A binder to the Antitoxin SocA-like Panacea domain-containing protein from Haemophilus faces a chemically mixed site. Aromatic and aliphatic side chains lie among acidic and basic ones, so covering the nonpolar surface risks stripping nearby charges of water without supplying a partner.

Target sequence: MSEKIDSVLTFIILNYYKPSISVFRLIRIMFLAEWYSAIIQEETLSSSVWYRRNFGPDSDDVTKSLLNLKDIYLEQNNDELDGISMSVFRTNNLHYCNLSALERNIVSLAMKHAKEFDFIEFDNYIENLFPMKNTAINAEINLKDLAKHAP

Starting 94-residue minibinder: MDEKEKKLYVVKSFYMLGYDFRFLTPKQQEKFKKLLYAKIKKNLDLSEEEFKKAKKALKKVFSGDEKYKKLIKKSGLSLDKLVKIAKFIKEIFD

The two are predicted to dock like this:
């Protein structure tokens, strides 16, 4: 959908500290980066629309972009001795990433903070963010407006 | 972990599994289920009956049934066994 959504998702996947990332984490890092952008620069990174669902923030724009990225694809790793990997998002290359230095720093900050948490702690952190707590279930999360009122 | 924390851990792990599962193609989904069931059978010390119950519970997760608290109650598995399955699921995603 949006080239900016594609760029942010690509940046996260390429710069994540592990070779793979779950969709559960990826979507939440994207949301956190959008929130940080709204606070830091009074604009979201992309035009993605977010809703508060029972189990967390959700964006059809972002999930559709993820499924349609040509240079990023889902692989399943098999390891007969240790375990299985659900997903490995990969890109063959160095596609130009259409993010400014400031935008890259904002996304990197979100990834750095996500790294501090296991998946349960991260989910709890996201659920307790101001924009989540101030949006009704199944309502749109108005990130820019909420950032103006954040403590 | 106390009982409330164990239930939450299982619920969140099942949600994460079901959420990521829907992004796989049908072919990938089938392969993933077979590998997951084989790994659970091999690595979690479950009786034959317990393994059948685990597969039944996971089938509901894979079908998108998000009533995880009810699933935990009706699985026929102890909460401690469900936590072992959930920890194994988390290991796959970490």
């Amino acid at each position: 959908m949006s080239e900016k959504i594609d760029s942010v998702l690509t940046f996260i996947i390429l710069n994540y500290y592990k070779p793979s990332i779950s969709v559960f984490r990826l979507i939440r890092i994207m949301f956190l980066a959008e929130w940080y952008s709204a606070i830091i620069q009074e604009e979201t990174l992309s035009s993605s629309v977010w809703y508060r669902r029972n189990f967390g923030p959700d964006s059809d724009d972002v999930t559709k972009s993820l499924l349609n990225l040509k240079d990023i694809y889902l692989e399943q790793n098999n390891d007969e001795l240790d375990g299985i990997s659900m997903s490995v998002f990969r890109t063959n290359n160095l596609h130009y990433c259409n993010l400014s230095a400031l935008e890259r720093n904002i996304v990197s900050l979100a990834m750095k903070h996500a790294k501090e948490f296991d998946f349960i702690e991260f989910d709890n952190y996201i659920e307790n963010l101001f924009p989540m707590k101030n949006t009704a279930i199944n309502a749109e999360i108005n990130l820019k407006d909420l950032a103006k009122h954040a403590p | 972990m106390d009982e409330k924390e164990k239930k939450l851990y299982v619920v969140k792990s099942f949600y994460m599994l079901g959420y990521d599962f829907r992004f796989l193609t049908p072919k990938q989904q089938e392969k993933f289920k077979k590998l997951l069931y084989a790994k659970i059978k091999k690595n979690l010390d479950l009786s034959e009956e317990e393994f059948k119950k685990a597969k039944k519970a996971l089938k509901k997760v894979f079908s998108g049934d998000e009533k995880y608290k009810k699933l935990i109650k009706k699985s026929g598995l102890s909460l401690d066994k469900l936590v072992k399955i959930a920890k194994f699921i988390k290991e796959i995603f970490d």

All structures, and all gains and losses in binding described here, were computed rather than measured. Each trial applied a set of substitutions to the running best, initially the starting binder.

## Trial 1: K12Y and F23L

Modeling suggested that, upon K12Y and F23L, the binder lost much of its affinity. Its Lys12 had formed salt bridges with target Asp123 and Glu127, while its Phe23 had rested against target Val23, Thr63 and Leu67. The variant could not be placed reliably. Losing either the charge or the aromatic ring may have been responsible.

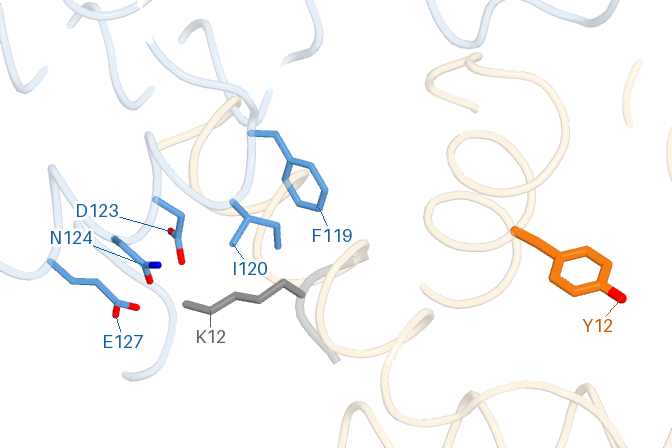
K12Y on the earlier pose, near target Ile120, Asp123 and Glu127, with the old side chain gray, the new one orange and target residues blue. These views use one predicted model apiece and draw its polar contacts as dashes; the text follows the consensus of the predictions, so the two can differ.

## Trial 2: M16A and D45G

M16A and D45G were evaluated together, and the predicted effect was favorable. Like methionine, binder Ala16 touched target Phe24 and Phe119, while loop position 45 had no lasting contact before or after. A methyl group may have fitted the two rings more comfortably, although its effect was not isolated. Both substitutions were kept.

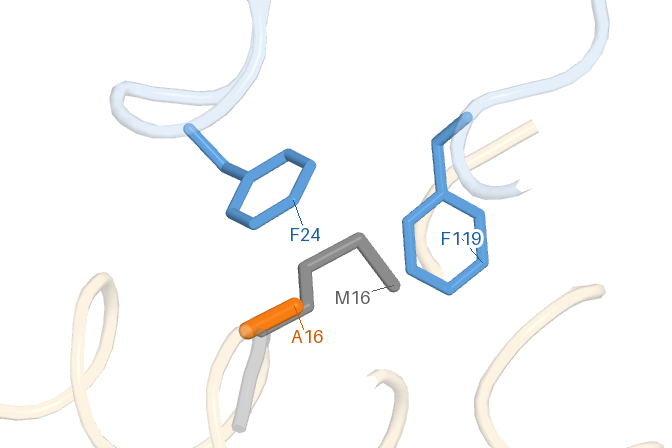
M16A beside target Phe24 and Phe119.

## Trial 3: Y68F, K69V, E91K and F93L

Predicted binding after Y68F, K69V, E91K and F93L was better than that of the running best. Binder Phe68 stayed against target Phe55, which Val69 now grazed, plausibly giving that ring less polar surroundings. Binder Lys91 brushed target Ile84, and Leu93 preserved contact with target Ser22 and Phe119. Binder Tyr19 also gained a hydrogen bond to target Asp58. All four substitutions were carried forward.

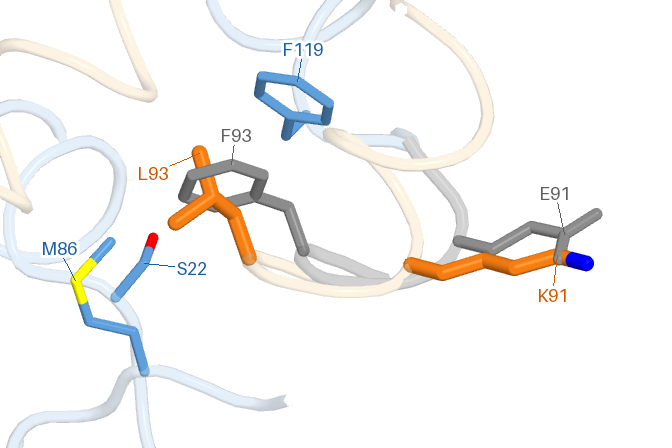
F93L and E91K with target Ser22, Met86 and Phe119.

## Trial 4: A16L and E66R

The computed affinity of the A16L/E66R variant came out far behind the running best. Binder Leu16 still met target Phe24 and Phe119, but neighboring Tyr15 lost Phe24, suggesting that the added bulk disturbed the first helix. Binder Glu66 had hydrogen-bonded to target Asn54 and lain against Phe55, whereas arginine only skimmed them.

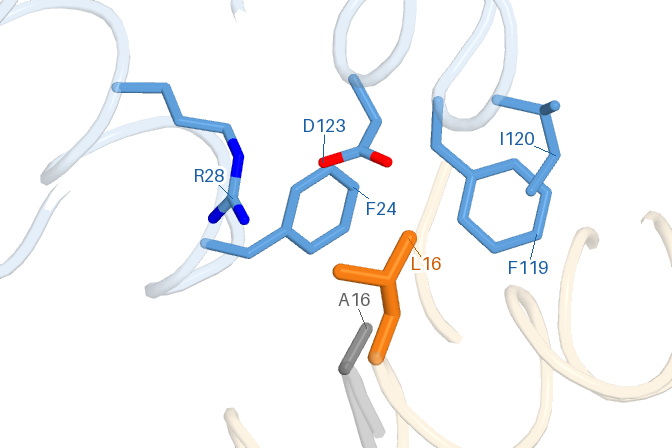
A16L among target Phe24, Arg28, Phe119, Ile120 and Asp123.

## Trial 5: V11T and L35Y

V11T with L35Y was predicted to weaken binding. Binder Thr11 still contacted target Phe55, but brought a hydroxyl to a nonpolar contact. Binder Leu35 had reached target Gln76 and Ile84, whereas tyrosine kept only Ile84, and binder Ile92 lost that residue. Both sites may have been better served by aliphatic side chains.

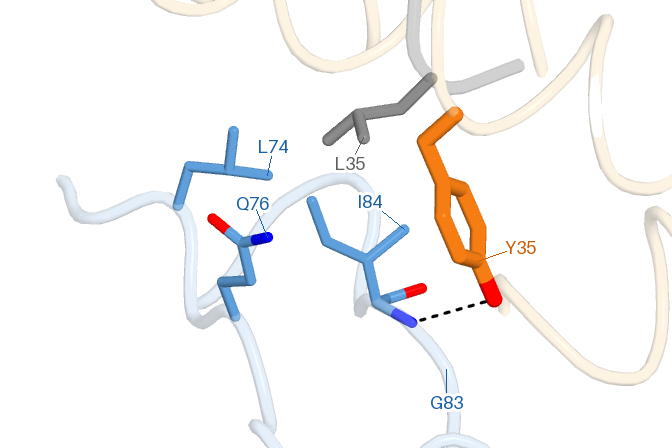
L35Y near target Leu74, Gln76 and Ile84.

## Trial 6: K12Y and Q28I

Against the running best, the K12Y/Q28I variant lost heavily on predicted affinity. No dependable binding arrangement emerged. Binder Lys12 had paired with target Asp123 and hydrogen-bonded to Asn124, and binder Gln28 had bonded to the backbone of target Ile72. Tyrosine lacked the charge and isoleucine the amide. The recurrence of K12Y cast suspicion on losing the lysine.

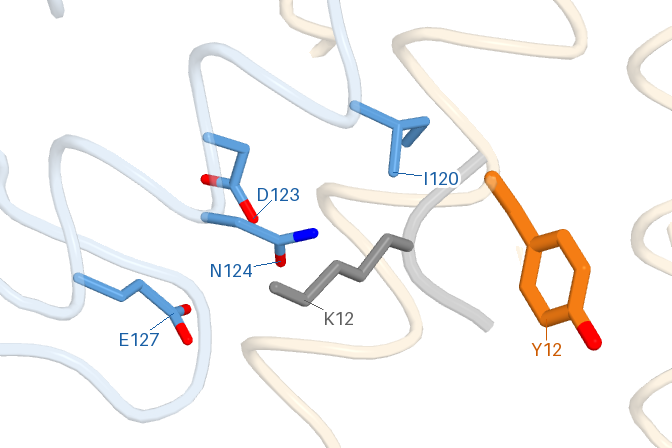
K12Y on the earlier pose, near target Asp123, Asn124 and Glu127.

## Trial 7: F23Y and E66Q

Modeling suggested that, upon F23Y and E66Q, the binder lost affinity. Its Tyr23 retained target Val23, Thr63, Leu66 and Leu67, adding contact with Ile72 and a hydrogen bond to Thr63. Its Gln66, however, let go of target Asn54 and Phe55. That loss, or the cost of burying a hydroxyl, may have outweighed the new bond.

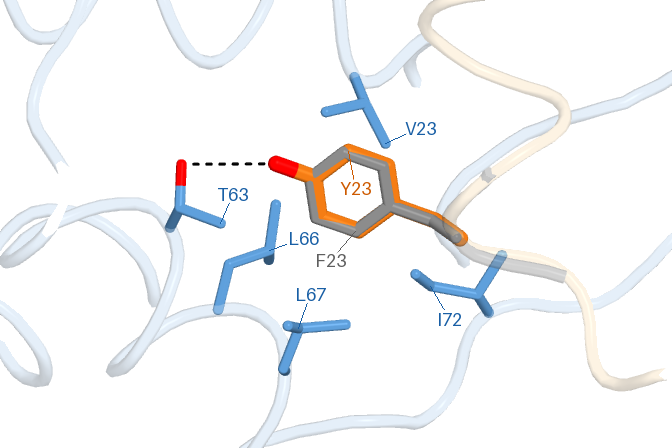
F23Y among target Val23, Thr63, Leu66, Leu67 and Ile72.

## Trial 8: A16Q, F68Y, K90E and L93M

For A16Q, F68Y, K90E and L93M together, the computational verdict was strongly unfavorable. Binder Gln16 set a polar amide against target Phe24 and Phe119, and Tyr68 disengaged from target Phe55. Charge reversal at binder position 90 removed the salt bridge to target Asp118, while Met93 exchanged target Ser22 and Phe119 for Met86. Any of these could have contributed.

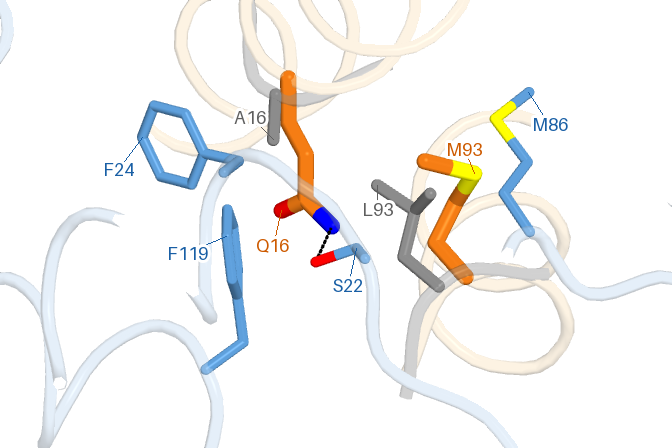
L93M and A16Q with target Ser22, Phe24, Met86 and Phe119.

## Trial 9: L17I, K39R and D94S

Predicted binding after L17I, K39R and D94S was worse than that of the running best. Binder position 17 remained marginal to target Met86, and Arg39 gained a hydrogen bond to the backbone of target Asp82. The binder's terminal Asp94 had formed a salt bridge with target Arg25 and hydrogen bonds with Lys18 and the Phe119 backbone. Serine kept none of these, the likeliest source of the decline.

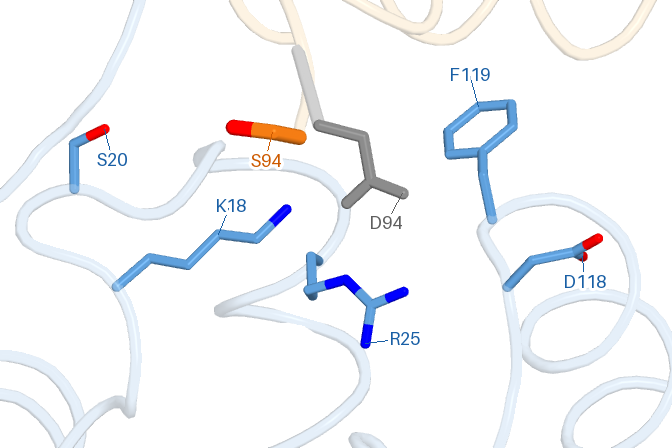
D94S near target Lys18, Arg25 and Phe119.

## Trial 10: A16Q and V69K

The modeled affinity of the A16Q/V69K variant came out well behind the running best. Binder Lys69 gave up valine's light contact with target Phe55. Binder Gln16 again met target Phe24 and Phe119, while Leu93 lost target Ser22 and Asp94 lost its salt bridge to target Arg25. Crowding at position 16 may therefore have unsettled the binder's C-terminus.

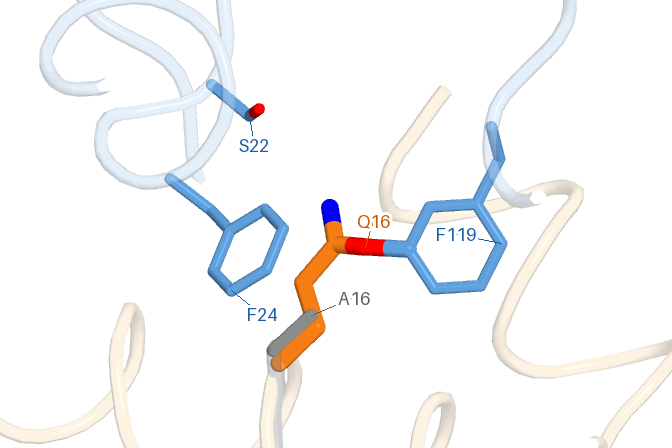
A16Q beside target Ser22, Phe24 and Phe119.

## Trial 11: L17T, F21D and L36D

L17T, F21D and L36D were predicted to weaken binding sharply. The original binder residues had only grazed target Met86 or Ile84. The variant bound in a different orientation, with Thr17 against target Val23 and Phe24 and neither aspartate engaged. The replaced hydrophobic residues may have supported the binder's own helical packing.

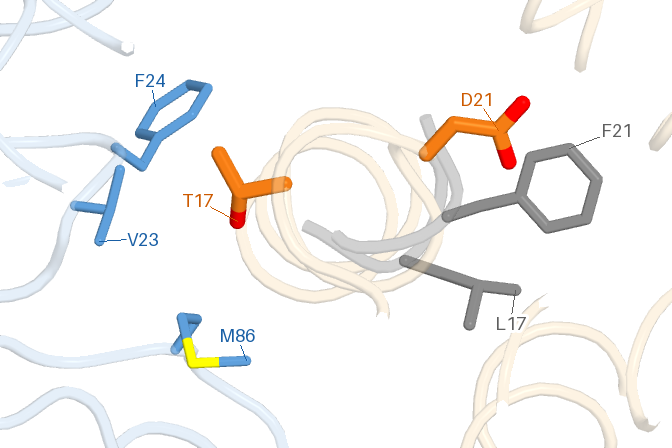
L17T and F21D, with the old binder laid onto the new pose, near target Val23, Phe24 and Met86.

## Trial 12: A16V, L17Y and D94N

Against the running best, the A16V/L17Y/D94N variant lost by a wide margin on predicted affinity. Binder Val16 retained target Phe24 and Phe119, and Tyr17 only brushed target Met86 and Phe119. Binder Asn94, similar in shape to aspartate but uncharged, held none of the former links to target Lys18, Arg25 and Phe119. Both the missing charge and the branching at position 16 were plausible causes.

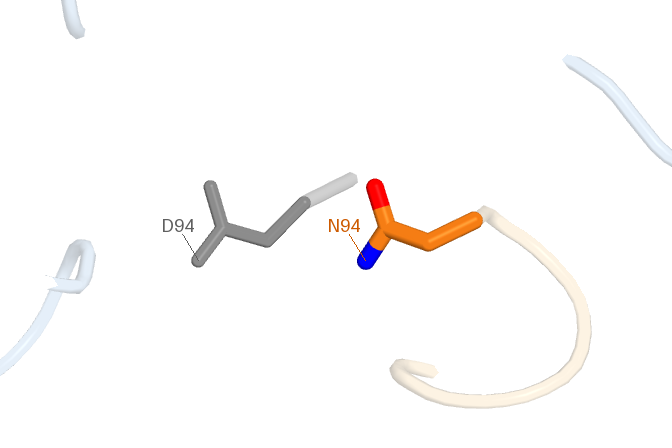
D94N, with the old binder laid onto the new pose and no target residue close enough to draw.

## Trial 13: L8K and N43K

Modeling suggested that, upon L8K and N43K, the binder gained affinity. Its position 8 made no persistent contact as either residue. Its Asn43 had also been unengaged, but the longer, cationic lysine formed a salt bridge with target Asp82. This peripheral ion pair offered the simplest explanation, and both substitutions were kept.

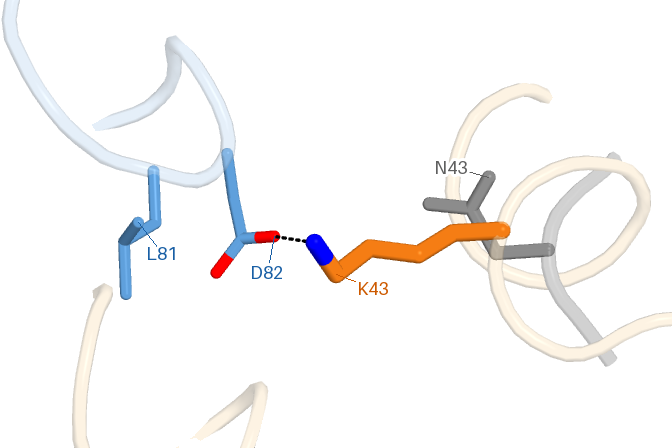
N43K near target Leu81 and Asp82.

## Trial 14: A16F, L17M and K39L

A16F, L17M and K39L were evaluated together, and the prediction was strongly unfavorable. The complex could no longer be modeled with confidence. Binder Leu17 had skimmed target Met86, and Lys39 had lain against target Ile84. Phenylalanine at binder position 16 probably exceeded the room beside target Phe24 and Phe119, though the other substitutions could not be excluded.

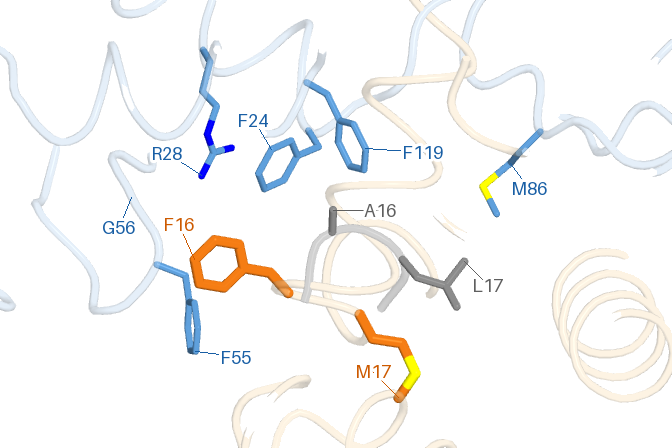
A16F and L17M on the earlier pose, near target Phe24, Phe55, Met86 and Phe119.

## Trial 15: K7F, L36F and L93I

Predicted binding after K7F, L36F and L93I was better than that of the running best. Binder position 7 stayed clear of the target, and position 36 still only grazed target Ile84. Binder Ile93 kept target Met86 and Phe119 but released Ser22. Elsewhere, binder Ile89 reached target Phe119, and binder Lys31 hydrogen-bonded to target Gln76. The substituted residues' own contacts did not explain the gain. All three were carried forward.

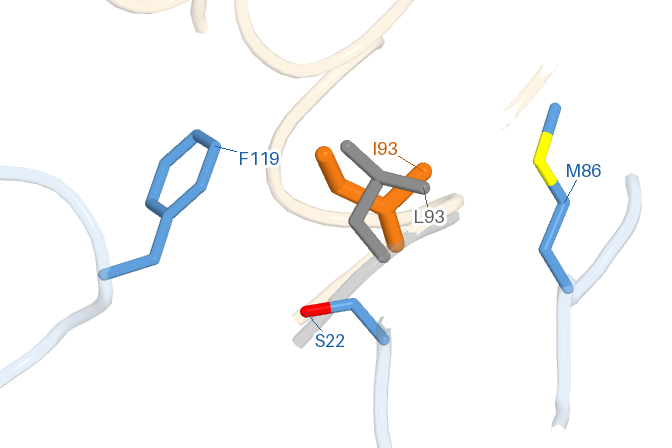
L93I with target Ser22, Met86 and Phe119.

## Trial 16: K8M, K12I and K31E

The computed affinity of the K8M/K12I/K31E variant came out far behind the running best, and no reliable complex was obtained. Binder Lys12 had bridged target Asp123 and Glu127, Lys8 had lightly touched target Asn124 and Glu127, and Lys31 had bonded to target Gln76. Removing three positive charges, two beside an acidic patch, probably cost electrostatic complementarity.

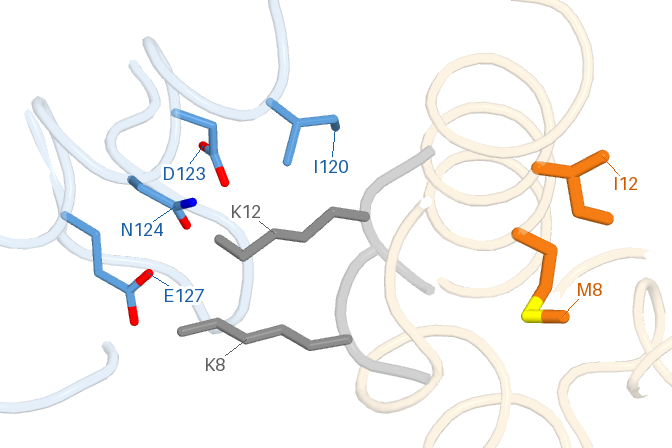
K12I and K8M on the earlier pose, near target Asp123, Asn124 and Glu127.

## Trial 17: V11L, A16G and F21H

V11L, A16G and F21H were predicted to weaken binding. Binder Leu11 made looser contact with target Phe55 than valine had, although His21 sat more firmly against target Met86. Binder Gly16 lost target Phe119 and scarcely reached Phe24. Removing the methyl group may have left a gap and made the helix less stable.

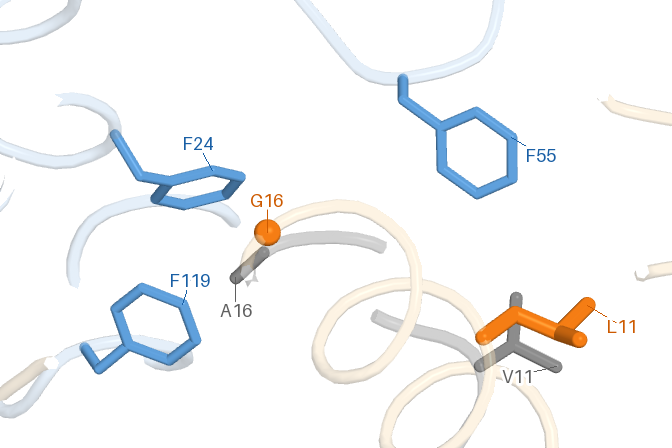
A16G and V11L with target Phe24, Phe55 and Phe119.

## The final design

The best design overall came from trial 15, with far better predicted binding than the start and a confidently modeled interface. It carried K7F, L8K, M16A, L36F, N43K, D45G, Y68F, K69V, E91K and F93I.

Final sequence: MDEKEKFKYVVKSFYALGYDFRFLTPKQQEKFKKLFYAKIKKKLGLSEEEFKKAKKALKKVFSGDEKFVKLIKKSGLSLDKLVKIAKFIKKIID

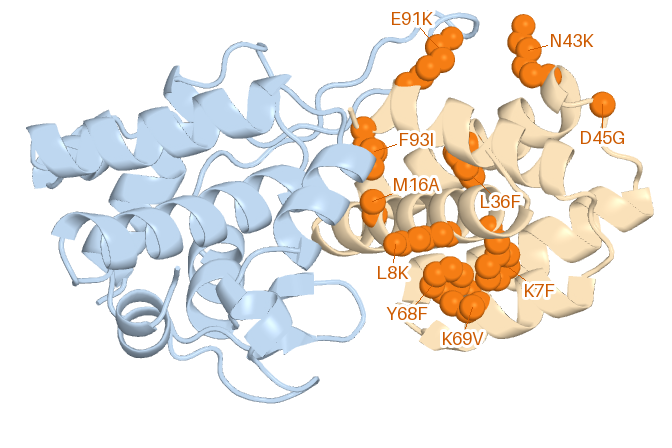
The final complex, with the target pale blue, the binder pale orange and side chains differing from the start as orange spheres.

Because substitutions were never tested singly, positional preferences remained inferences. The predictions favored a snug nonpolar center, with binder Ala16 against target Phe24 and Phe119; every variant carrying a larger residue or glycine there fared worse. Binder Tyr19, Asp20 and Phe23 surrounded target Val23, the aspartate bonding to the target backbone. Binder Val11, Tyr15 and Phe68 covered target Phe55, while Phe32, Leu35 and Ile92 covered target Ile84, and aliphatic Ile93 met target Met86 and Phe119.

Around this center, the predictions favored matched polar groups: binder Lys12 for target Asp123 and Glu127, Lys90 for Asp118, Glu66 for Asn54, Asp94 for Arg25, and possibly Lys43 for Asp82. They argued against removing these charges, crowding position 16, or making the binder's hydrophobic positions polar, even those that hardly touched the target.